The target is a bacterial FeS cluster biogenesis domain-containing protein: MIEVTETAAQAVMTSAASNECEGMALRIAARREADSGIQYQMGFDDPREGDAAFESNGVTVVVDPLSRPLLNGLVLDFGELEGVVQFVFINPNDSQG

The starting antibody Fv, numbered sequentially along each chain: VH: QVQLVQSGAEVKKPGSSVKVSCKASGGTFKNLAISWVRQAPGQGLEWMGWIIASGGTTNYAQKFQGRVIITADESSNTAYMELNSLKSEDTAVYYCAKTKPGPDSSTGALINFYFDIWGQGTMVTVSS VL: DIVLTQTPLSLPVSLGDQASISCRSSQSLLDSNGNTNLHWYLQKPGQSPKLLIYKVSNRASGVPDRFSGSGSGTDFTLKISRVEAEDLGVYFCSQGLDQSSITFGAGTKLELK

Modelled complex:
């Protein structure tokens, strides 16, 4: 289960239009680091065989099989964090937040 | 295909405020990011801030923080820039421009801001 | 703030000349997506700026192929292979890496001798 907040969905749609990626899914990838933190990557992509797909607020999120256990229960938000307007990964599986 | 049409020229006294409008047509307003950029007579370009039209998230240049307010009204497809406490050095042409941000894949921060479509400009003259 | 230094500030040419305009950044403009956030605009007399080149070398829609951009790191160049009258005006480089401090070079005026 992955949730995208309304504000994040609006930012995703603005970014997709700006990058000629309208209609593409949002790919979120995650890898566990040695210090128990999670490193994220995000980008626009088409769904691939083996992906899990989640729809939230009109955004389709795709996740590869290796990332899925690390992203279960993720909420993708959007706003200012530490002075930077950015996508915010709120993840119960992440010790660093 | 998106066009940006700005409100007309303004003459203002020092200490007053100005609110310039920027109406988008020929495309989808809700998917736009809009910046405001000004140009004093005979000078270069100075970025003031941007807004994501949907949701209203803004970012302002440090120089204008506290004096500038950028807003968007989705129902009228119009963005606004209000500049308060005007001084003679605020005399400039004010442009709105369509801005094309995207996320940094590693951090999720919005990056890569450039302006592909510009409004016609609004001259604001501040004279005592 | 990221400072962009353009040279020259004035570039007198004859029609048909090759023209070259330099922009130097106070720091790298490379982002983690692999894009370099350096852009070029042309402002013709009495007009709004128009996007010419984005991300160093990509021509905006409708921009003739006589315009080319190049560079890496902190040093960037805009070239016009054969200057036409419609190319006259002021050229600005800009960086869009810093979301809170988008900046422009001072401009290069391309004008007839």
């Amino acid at each position: 289960m992955i949730e995208v907040t309304e504000t994040a969905a609006q930012a995703v749609m603005t970014s997709a239009a700006s990058n000629e990626c309208e209609g593409m899914a949002l790919r979120i990838a995650a890898r566990r680091e040695a210090d128990s933190g999670i490193q994220y990557q995000m980008g626009f992509d088409d769904p691939r065989e083996g992906d899990a797909a989640f729809e939230s607020n009109g955004v389709t999120v795709v996740v590869d099989p290796l990332s899925r256990p690390l992203l279960n229960g993720l909420v993708l938000d959007f706003g200012e964090l530490e002075g930077v307007v950015q996508f915010v990964f709120i993840n119960p599986n992440d010790s660093q937040g | 295909q998106v066009q940006l049409v700005q409100s007309g020229a303004e003459v203002k006294k020092p200490g007053s405020s100005v609110k310039v409008s920027c109406k988008a047509s020929g495309g989808t307003f809700k998917n736009l990011a809009i910046s405001w950029v000004r140009q004093a007579p005979g000078q270069g370009l100075e970025w003031m801030g941007w807004i994501i039209a949907s949701g209203g998230t803004t970012n302002y240049a440090q120089k204008f923080q506290g004096r500038v307010i950028i807003t968007a009204d989705e129902s009228s497809n119009t963005a606004y820039m209000e500049l308060n406490s005007l001084k003679s050095e605020d005399t400039a042409v004010y442009y709105c421009a369509k801005t094309k941000p995207g996320p940094d894949s590693s951090t999720g921060a919005l990056i890569n801001f450039y302006f592909d479509i510009w409004g016609q400009g609004t001259m604001v003259t501040v004279s005592s | 703030d990221i400072v962009l230094t353009q040279t020259p500030l004035s570039l007198p040419v004859s029609l048909g000349d090759q023209a070259s305009i330099s922009c130097r950044s106070s720091q790298s403009l490379l982002d983690s997506n692999g894009n370099t956030n350096l852009h070029w605009y042309l402002q013709k007399p009495g007009q709004s700026p128009k996007l010419l080149i984005y991300k160093v070398s990509n021509r905006a829609s409708g921009v003739p192929d006589r315009f080319s951009g190049s560079g890496s790191g902190t040093d960037f160049t805009l070239k016009i292979s054969r200057v036409e009258a419609e190319d006259l005006g002021v050229y600005f480089c800009s960086q869009g890496l810093d979301q809170s401090s988008i900046t422009f070079g001072a401009g290069t005026k391309l004008e007839l001798k």

All structures and binding changes here are computed by a prediction model, not measured.

The first variant changes heavy-chain S to N at position 54 and L to Y at position 110. S54, in CDR-H2, rests against target Q10, while L110, in CDR-H3, lies on target F78 and forms a backbone hydrogen bond with V85. Predicted affinity is far lower, so the starting design remains the reference, the best so far. The model cannot place this variant reliably. Tyrosine may be too bulky and polar for the leucine's hydrophobic spot, but the asparagine could also be responsible.

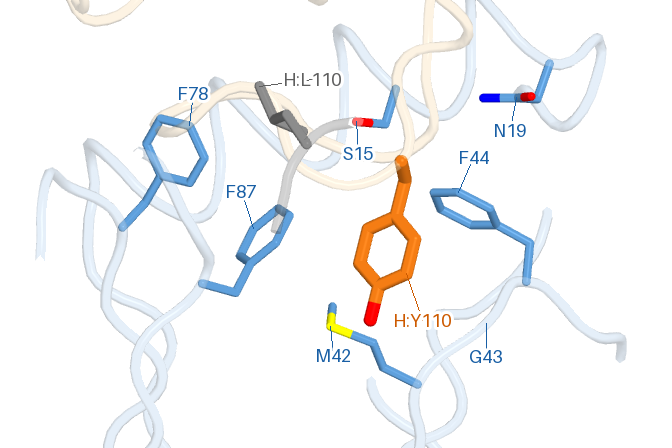
Heavy-chain L to Y at position 110, overlaid on the reference pose near target M42, F78 and F87, with the old side chain gray, the new one orange and the target blue. Each close-up shows one of several predicted models, with close polar atoms joined by dashes; some don't hold up in repeat predictions, and the text doesn't count them.

Next come heavy-chain S to R at position 105 and S to N at position 106, both in CDR-H3. S105 pairs its backbone with that of target M42, and S106 only grazes target Y40. Computed binding goes up, and this variant becomes the reference. R105 keeps the backbone bond, and N106 adds a hydrogen bond to target Q41. An amide reaches farther than a serine hydroxyl, which plausibly helps along this strand, although the arginine may contribute too.

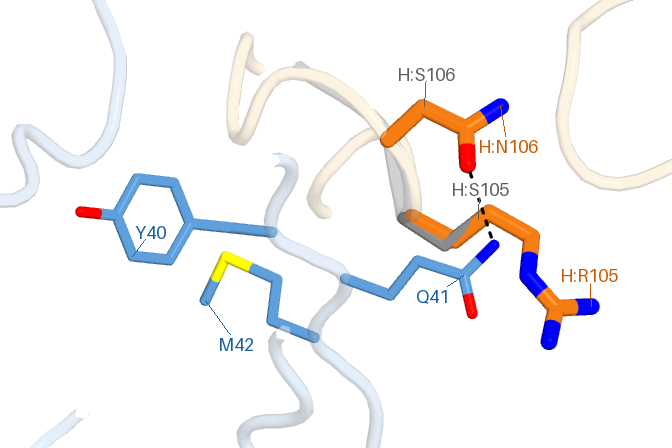
Heavy-chain S to R at position 105 and S to N at position 106, beside target Y40, Q41 and M42.

The following variant has heavy-chain P to F at position 103 and N to P at position 106. P103, in CDR-H3, nestles against target M42 and F87, and N106 supplies the new bond to Q41. The pair ranks much lower and is dropped. F103 spreads across target S15, M42, G43, F44 and F87, but P106 merely brushes Y40 and Q41. A hydrogen bond to target Q10 also shifts from heavy-chain S54 to the backbone of G55. Proline cannot replace the amide's bond and restricts the loop's shape, so it is a reasonable suspect, though the two mutations are not separated here.

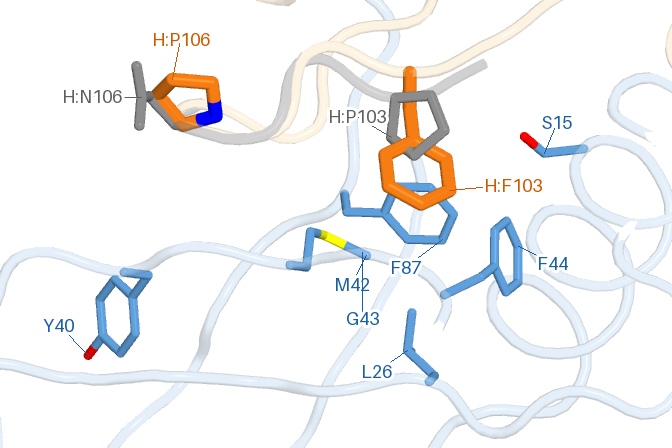
Heavy-chain P to F at position 103 and N to P at position 106, with target S15, Y40, M42, F44 and F87.

In CDR-H2, heavy-chain I goes to S at position 52 and S to T at position 54. In the reference, I52 leans on target T14, and S54 touches and hydrogen-bonds to Q10. This variant comes out far behind in the prediction and is not kept. No dependable complex emerges. Serine removes most of a hydrophobic side chain and threonine adds a branch next to the target helix, and either might unseat the loop.

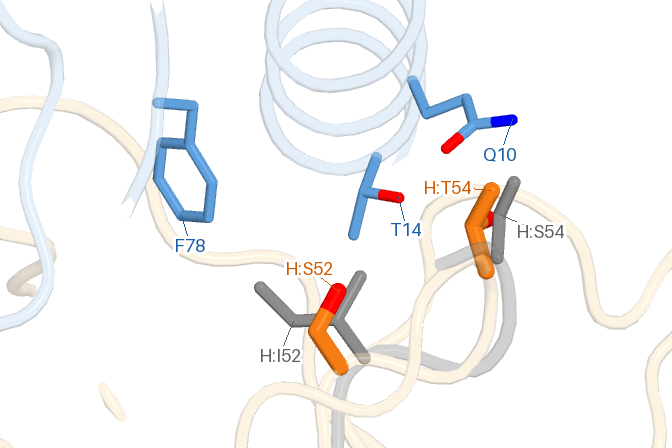
Heavy-chain I to S at position 52 and S to T at position 54, overlaid on the reference pose by target Q10, T14 and F78.

Another variant takes heavy-chain P to Y at position 103 and G to Y at position 108. P103 sits against target M42 and F87, and G108, also in CDR-H3, is bonded backbone to backbone with F87. The combination is predicted to impair binding severely, so the reference stands.

Both tyrosines find partners. Y103 keeps the proline's contacts and hydrogen-bonds to the backbone of target M42 and G43. Y108 retains the F87 bond, adds one to the Y40 backbone, and lies against Y40, F87 and F89. However, heavy-chain P101, R105 and N106 lose their bonds to target N19, M42 and Q41, respectively. The rings seem to gain their contacts by displacing the rest of the loop.

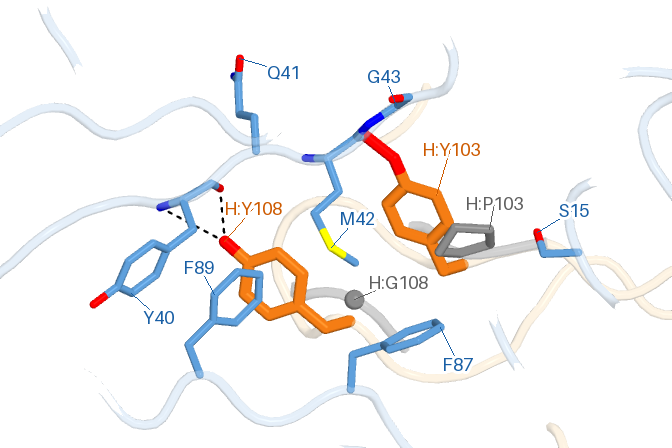
Heavy-chain P to Y at position 103 and G to Y at position 108, among target Y40, M42, G43, F87 and F89.

Heavy-chain A to Q at position 33 is then combined with L to F at position 110. A33, in CDR-H1, makes glancing contact with target T14, and L110 holds its place at F78 and V85. Computed binding goes down sharply, and neither mutation stays. The binding geometry is too uncertain to read. Both side chains grow, so crowding is plausible. A ring at 110 has now appeared in two unplaceable variants, though always with another mutation.

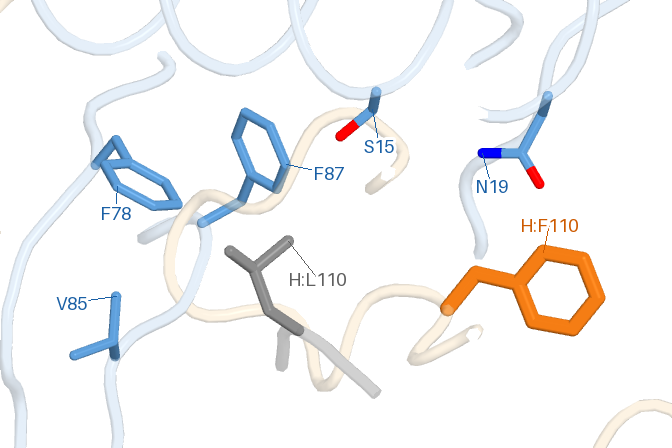
Heavy-chain L to F at position 110, overlaid on the reference pose near target F78, V85 and F87.

A single mutation follows, heavy-chain W to S at position 50, where the CDR-H2 tryptophan covers target V85. Predicted affinity is much lower, and W50 is retained. The model finds no convincing way to dock the variant. Serine cannot replace the indole's broad hydrophobic face, which probably both shields V85 and supports the neighbouring antibody loops.

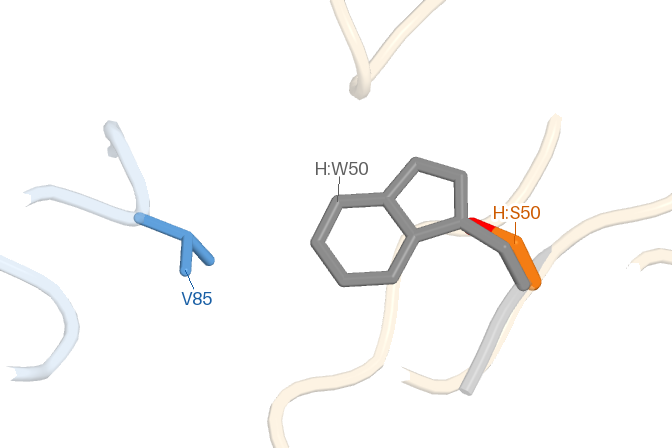
Heavy-chain W to S at position 50, overlaid on the reference pose next to target V85.

Heavy-chain P to H at position 103 replaces the proline beside target M42 and F87. It ranks far lower and is discarded. H103 keeps both contacts and adds hydrogen bonds to target S15 and the M42 backbone, while heavy-chain S54 loses its bond to Q10. Those changes do not obviously explain such a drop. One possibility is that burying a polar ring among hydrophobic side chains costs more than its hydrogen bonds repay.

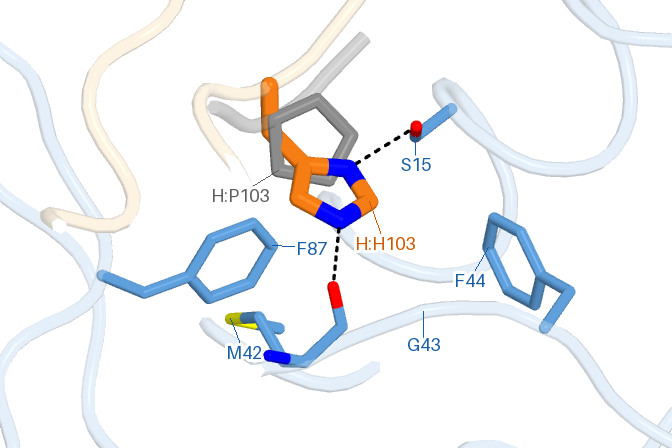
Heavy-chain P to H at position 103, with target S15, M42, G43, F44 and F87.

The next mutation is heavy-chain L to I at position 110, swapping the residue on target F78 and V85 for its isomer. It comes out a long way behind in the prediction, so leucine stays. I110 preserves the F78 contact and V85 backbone bond and also reaches F87, while the bond from heavy-chain S54 to target Q10 disappears. The contacts give little explanation. Branching closer to the backbone may fit poorly here, and a need for leucine's exact shape would agree with the tyrosine and phenylalanine variants.

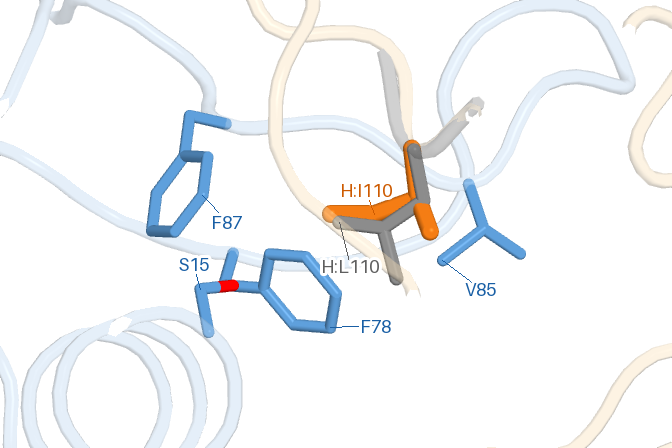
Heavy-chain L to I at position 110, beside target S15, F78, V85 and F87.

Heavy-chain N to E at position 31 arrives with T to V at position 107. N31, in CDR-H1, skims target M13, T14 and A17, and T107, in CDR-H3, lightly meets Q86 and F87. Computed binding goes down steeply, leaving the reference unchanged. The model gives no trustworthy placement. Glutamate brings a negative charge toward an acidic target, with E22 in the vicinity, and valine removes a hydroxyl that might steady the loop. Either could matter despite the light original contacts.

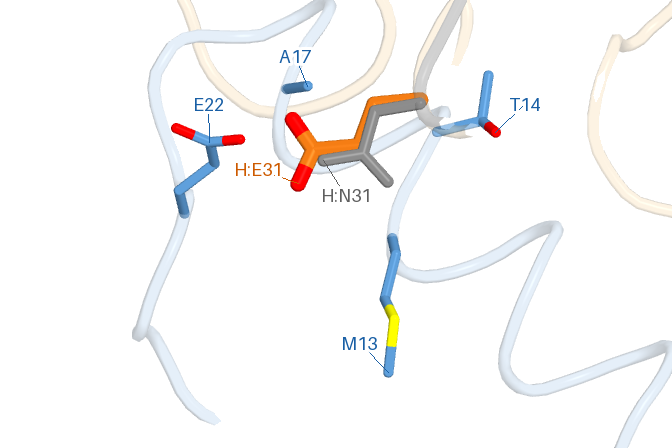
Heavy-chain N to E at position 31, overlaid on the reference pose near target M13, T14, A17 and E22.

Now heavy-chain I to L at position 52 is paired with P to F at position 103. I52 contacts target T14, and P103 contacts M42 and F87. Together they are predicted to improve binding, and both enter the reference. L52 settles against target F78, F103 again spans S15, M42, G43, F44 and F87, and heavy-chain L110 gains side-chain contact with V85.

Better hydrophobic filling is the likely reason, though the credit cannot be divided. Phenylalanine offers a ring without the polar groups of histidine or tyrosine, and its presence here points toward P106 as the earlier problem. Heavy-chain S54 loses its Q10 bond again, so that loss alone is unlikely to explain the previous drops.

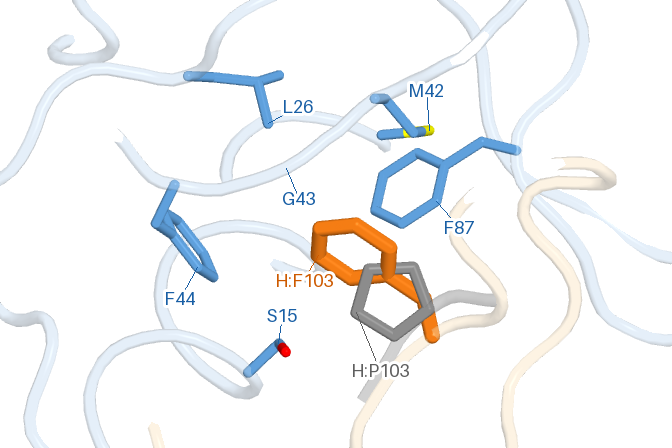
Heavy-chain P to F at position 103, surrounded by target S15, L26, M42, G43, F44 and F87.

Heavy-chain K to A at position 100 shortens a CDR-H3 lysine that lies along target S18 and hydrogen-bonds to its backbone. Predicted affinity is about the same, and the reference keeps K100. Alanine loses the bond and has only faint contact with S18. The lysine's interaction may be worth little because water can satisfy the same groups.

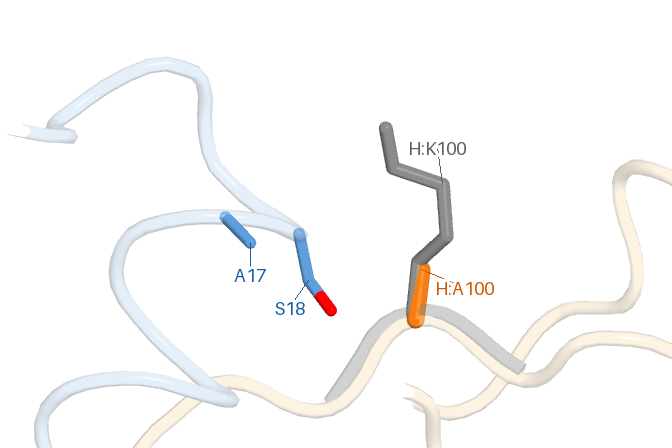
Heavy-chain K to A at position 100, next to target A17 and S18.

One residue along is heavy-chain P to M at position 101. The proline's backbone hydrogen-bonds to target N19. This variant ranks higher and takes over as the reference. M101 bonds through its backbone to both S18 and N19. Replacing proline frees a backbone NH and relaxes the loop, which may matter more than the methionine side chain itself.

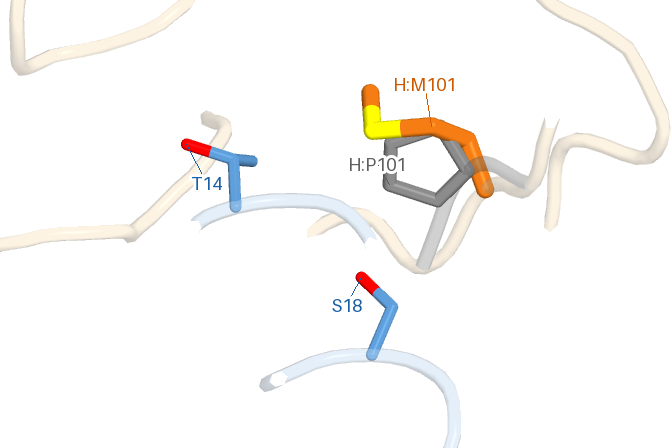
Heavy-chain P to M at position 101, near target T14 and S18.

Heavy-chain M to S at position 101 then accompanies G to I at position 108. Both original residues bind through their backbones, M101 to target S18 and N19 and G108 to F87. The variant comes out far behind in the prediction and is set aside. Those bonds all survive, and I108 adds contacts with target M42, F87 and F89, but light-chain Q99, in CDR-L3, loses contact with target V84. A bulky residue at 108 may shift the antibody, as suspected with tyrosine, although a cost from losing methionine cannot be excluded.

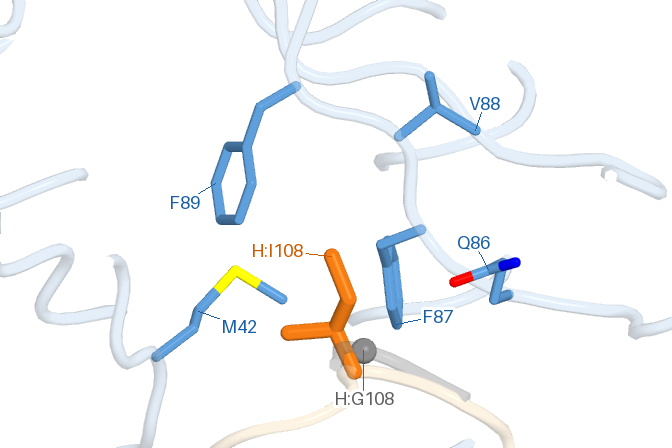
Heavy-chain G to I at position 108, with target M42, Q86, F87, V88 and F89.

Heavy-chain G to A at position 108 adds just a methyl group to the residue paired with target F87. Computed binding is essentially unchanged, so glycine remains. A108 keeps the backbone bond and touches F87 and F89. There appears to be room for a small side chain, but no clear reward for it.

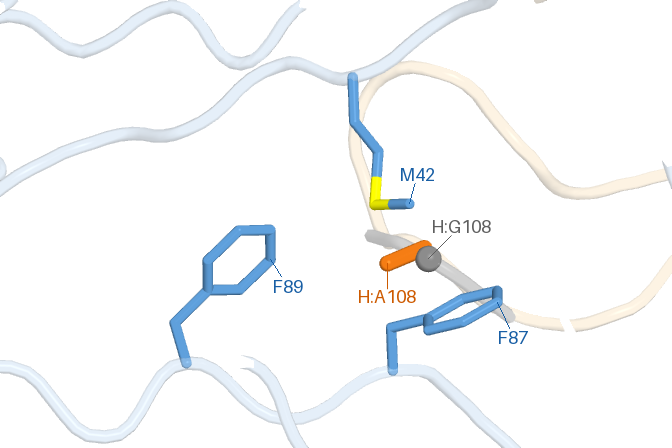
Heavy-chain G to A at position 108, beside target M42, F87 and F89.

The best design overall carries heavy-chain I to L at position 52, P to M at position 101, P to F at position 103, S to R at position 105 and S to N at position 106. Its predicted binding is far better than the starting design's, and its interface is modelled with confidence.

Its sequence is: VH: QVQLVQSGAEVKKPGSSVKVSCKASGGTFKNLAISWVRQAPGQGLEWMGWILASGGTTNYAQKFQGRVIITADESSNTAYMELNSLKSEDTAVYYCAKTKMGFDRNTGALINFYFDIWGQGTMVTVSS VL: DIVLTQTPLSLPVSLGDQASISCRSSQSLLDSNGNTNLHWYLQKPGQSPKLLIYKVSNRASGVPDRFSGSGSGTDFTLKISRVEAEDLGVYFCSQGLDQSSITFGAGTKLELK

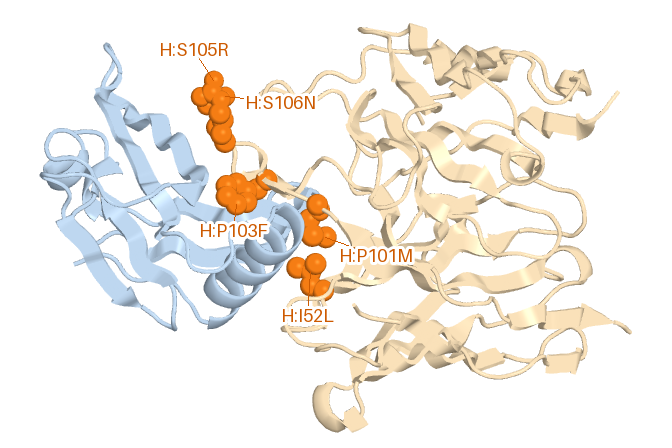
The whole final complex, with the target pale blue, the antibody pale orange and side chains that differ from the start as orange spheres.

Against this target, the predictions favor a CDR-H3 whose backbone bonds to both the helix and the strands: heavy-chain 101 to target S18 and N19, 105 to M42, 108 to F87 and 110 to V85. They favor methionine over proline at 101, and R105 together with an N106 that reaches target Q41. The hydrophobic contacts are best served by heavy-chain F103 against target M42, F44 and F87, L110 on F78 and V85, L52 on F78 and W50 over V85. Heavy-chain T57 and light-chain Q99 complete the cover around V85, while the lysine at heavy-chain 100 looks dispensable.

The predictions argue against shrinking heavy-chain W50, putting a polar ring at 103 or replacing L110, even with isoleucine. Less certainly, since these come from paired mutations, they disfavor anything bulky at 108, proline at 106, serine at 52 and glutamate at 31. Extra contacts often accompany lower predicted affinity here, so the additions to prefer are those that match the local chemistry and leave the loop's backbone bonds in place.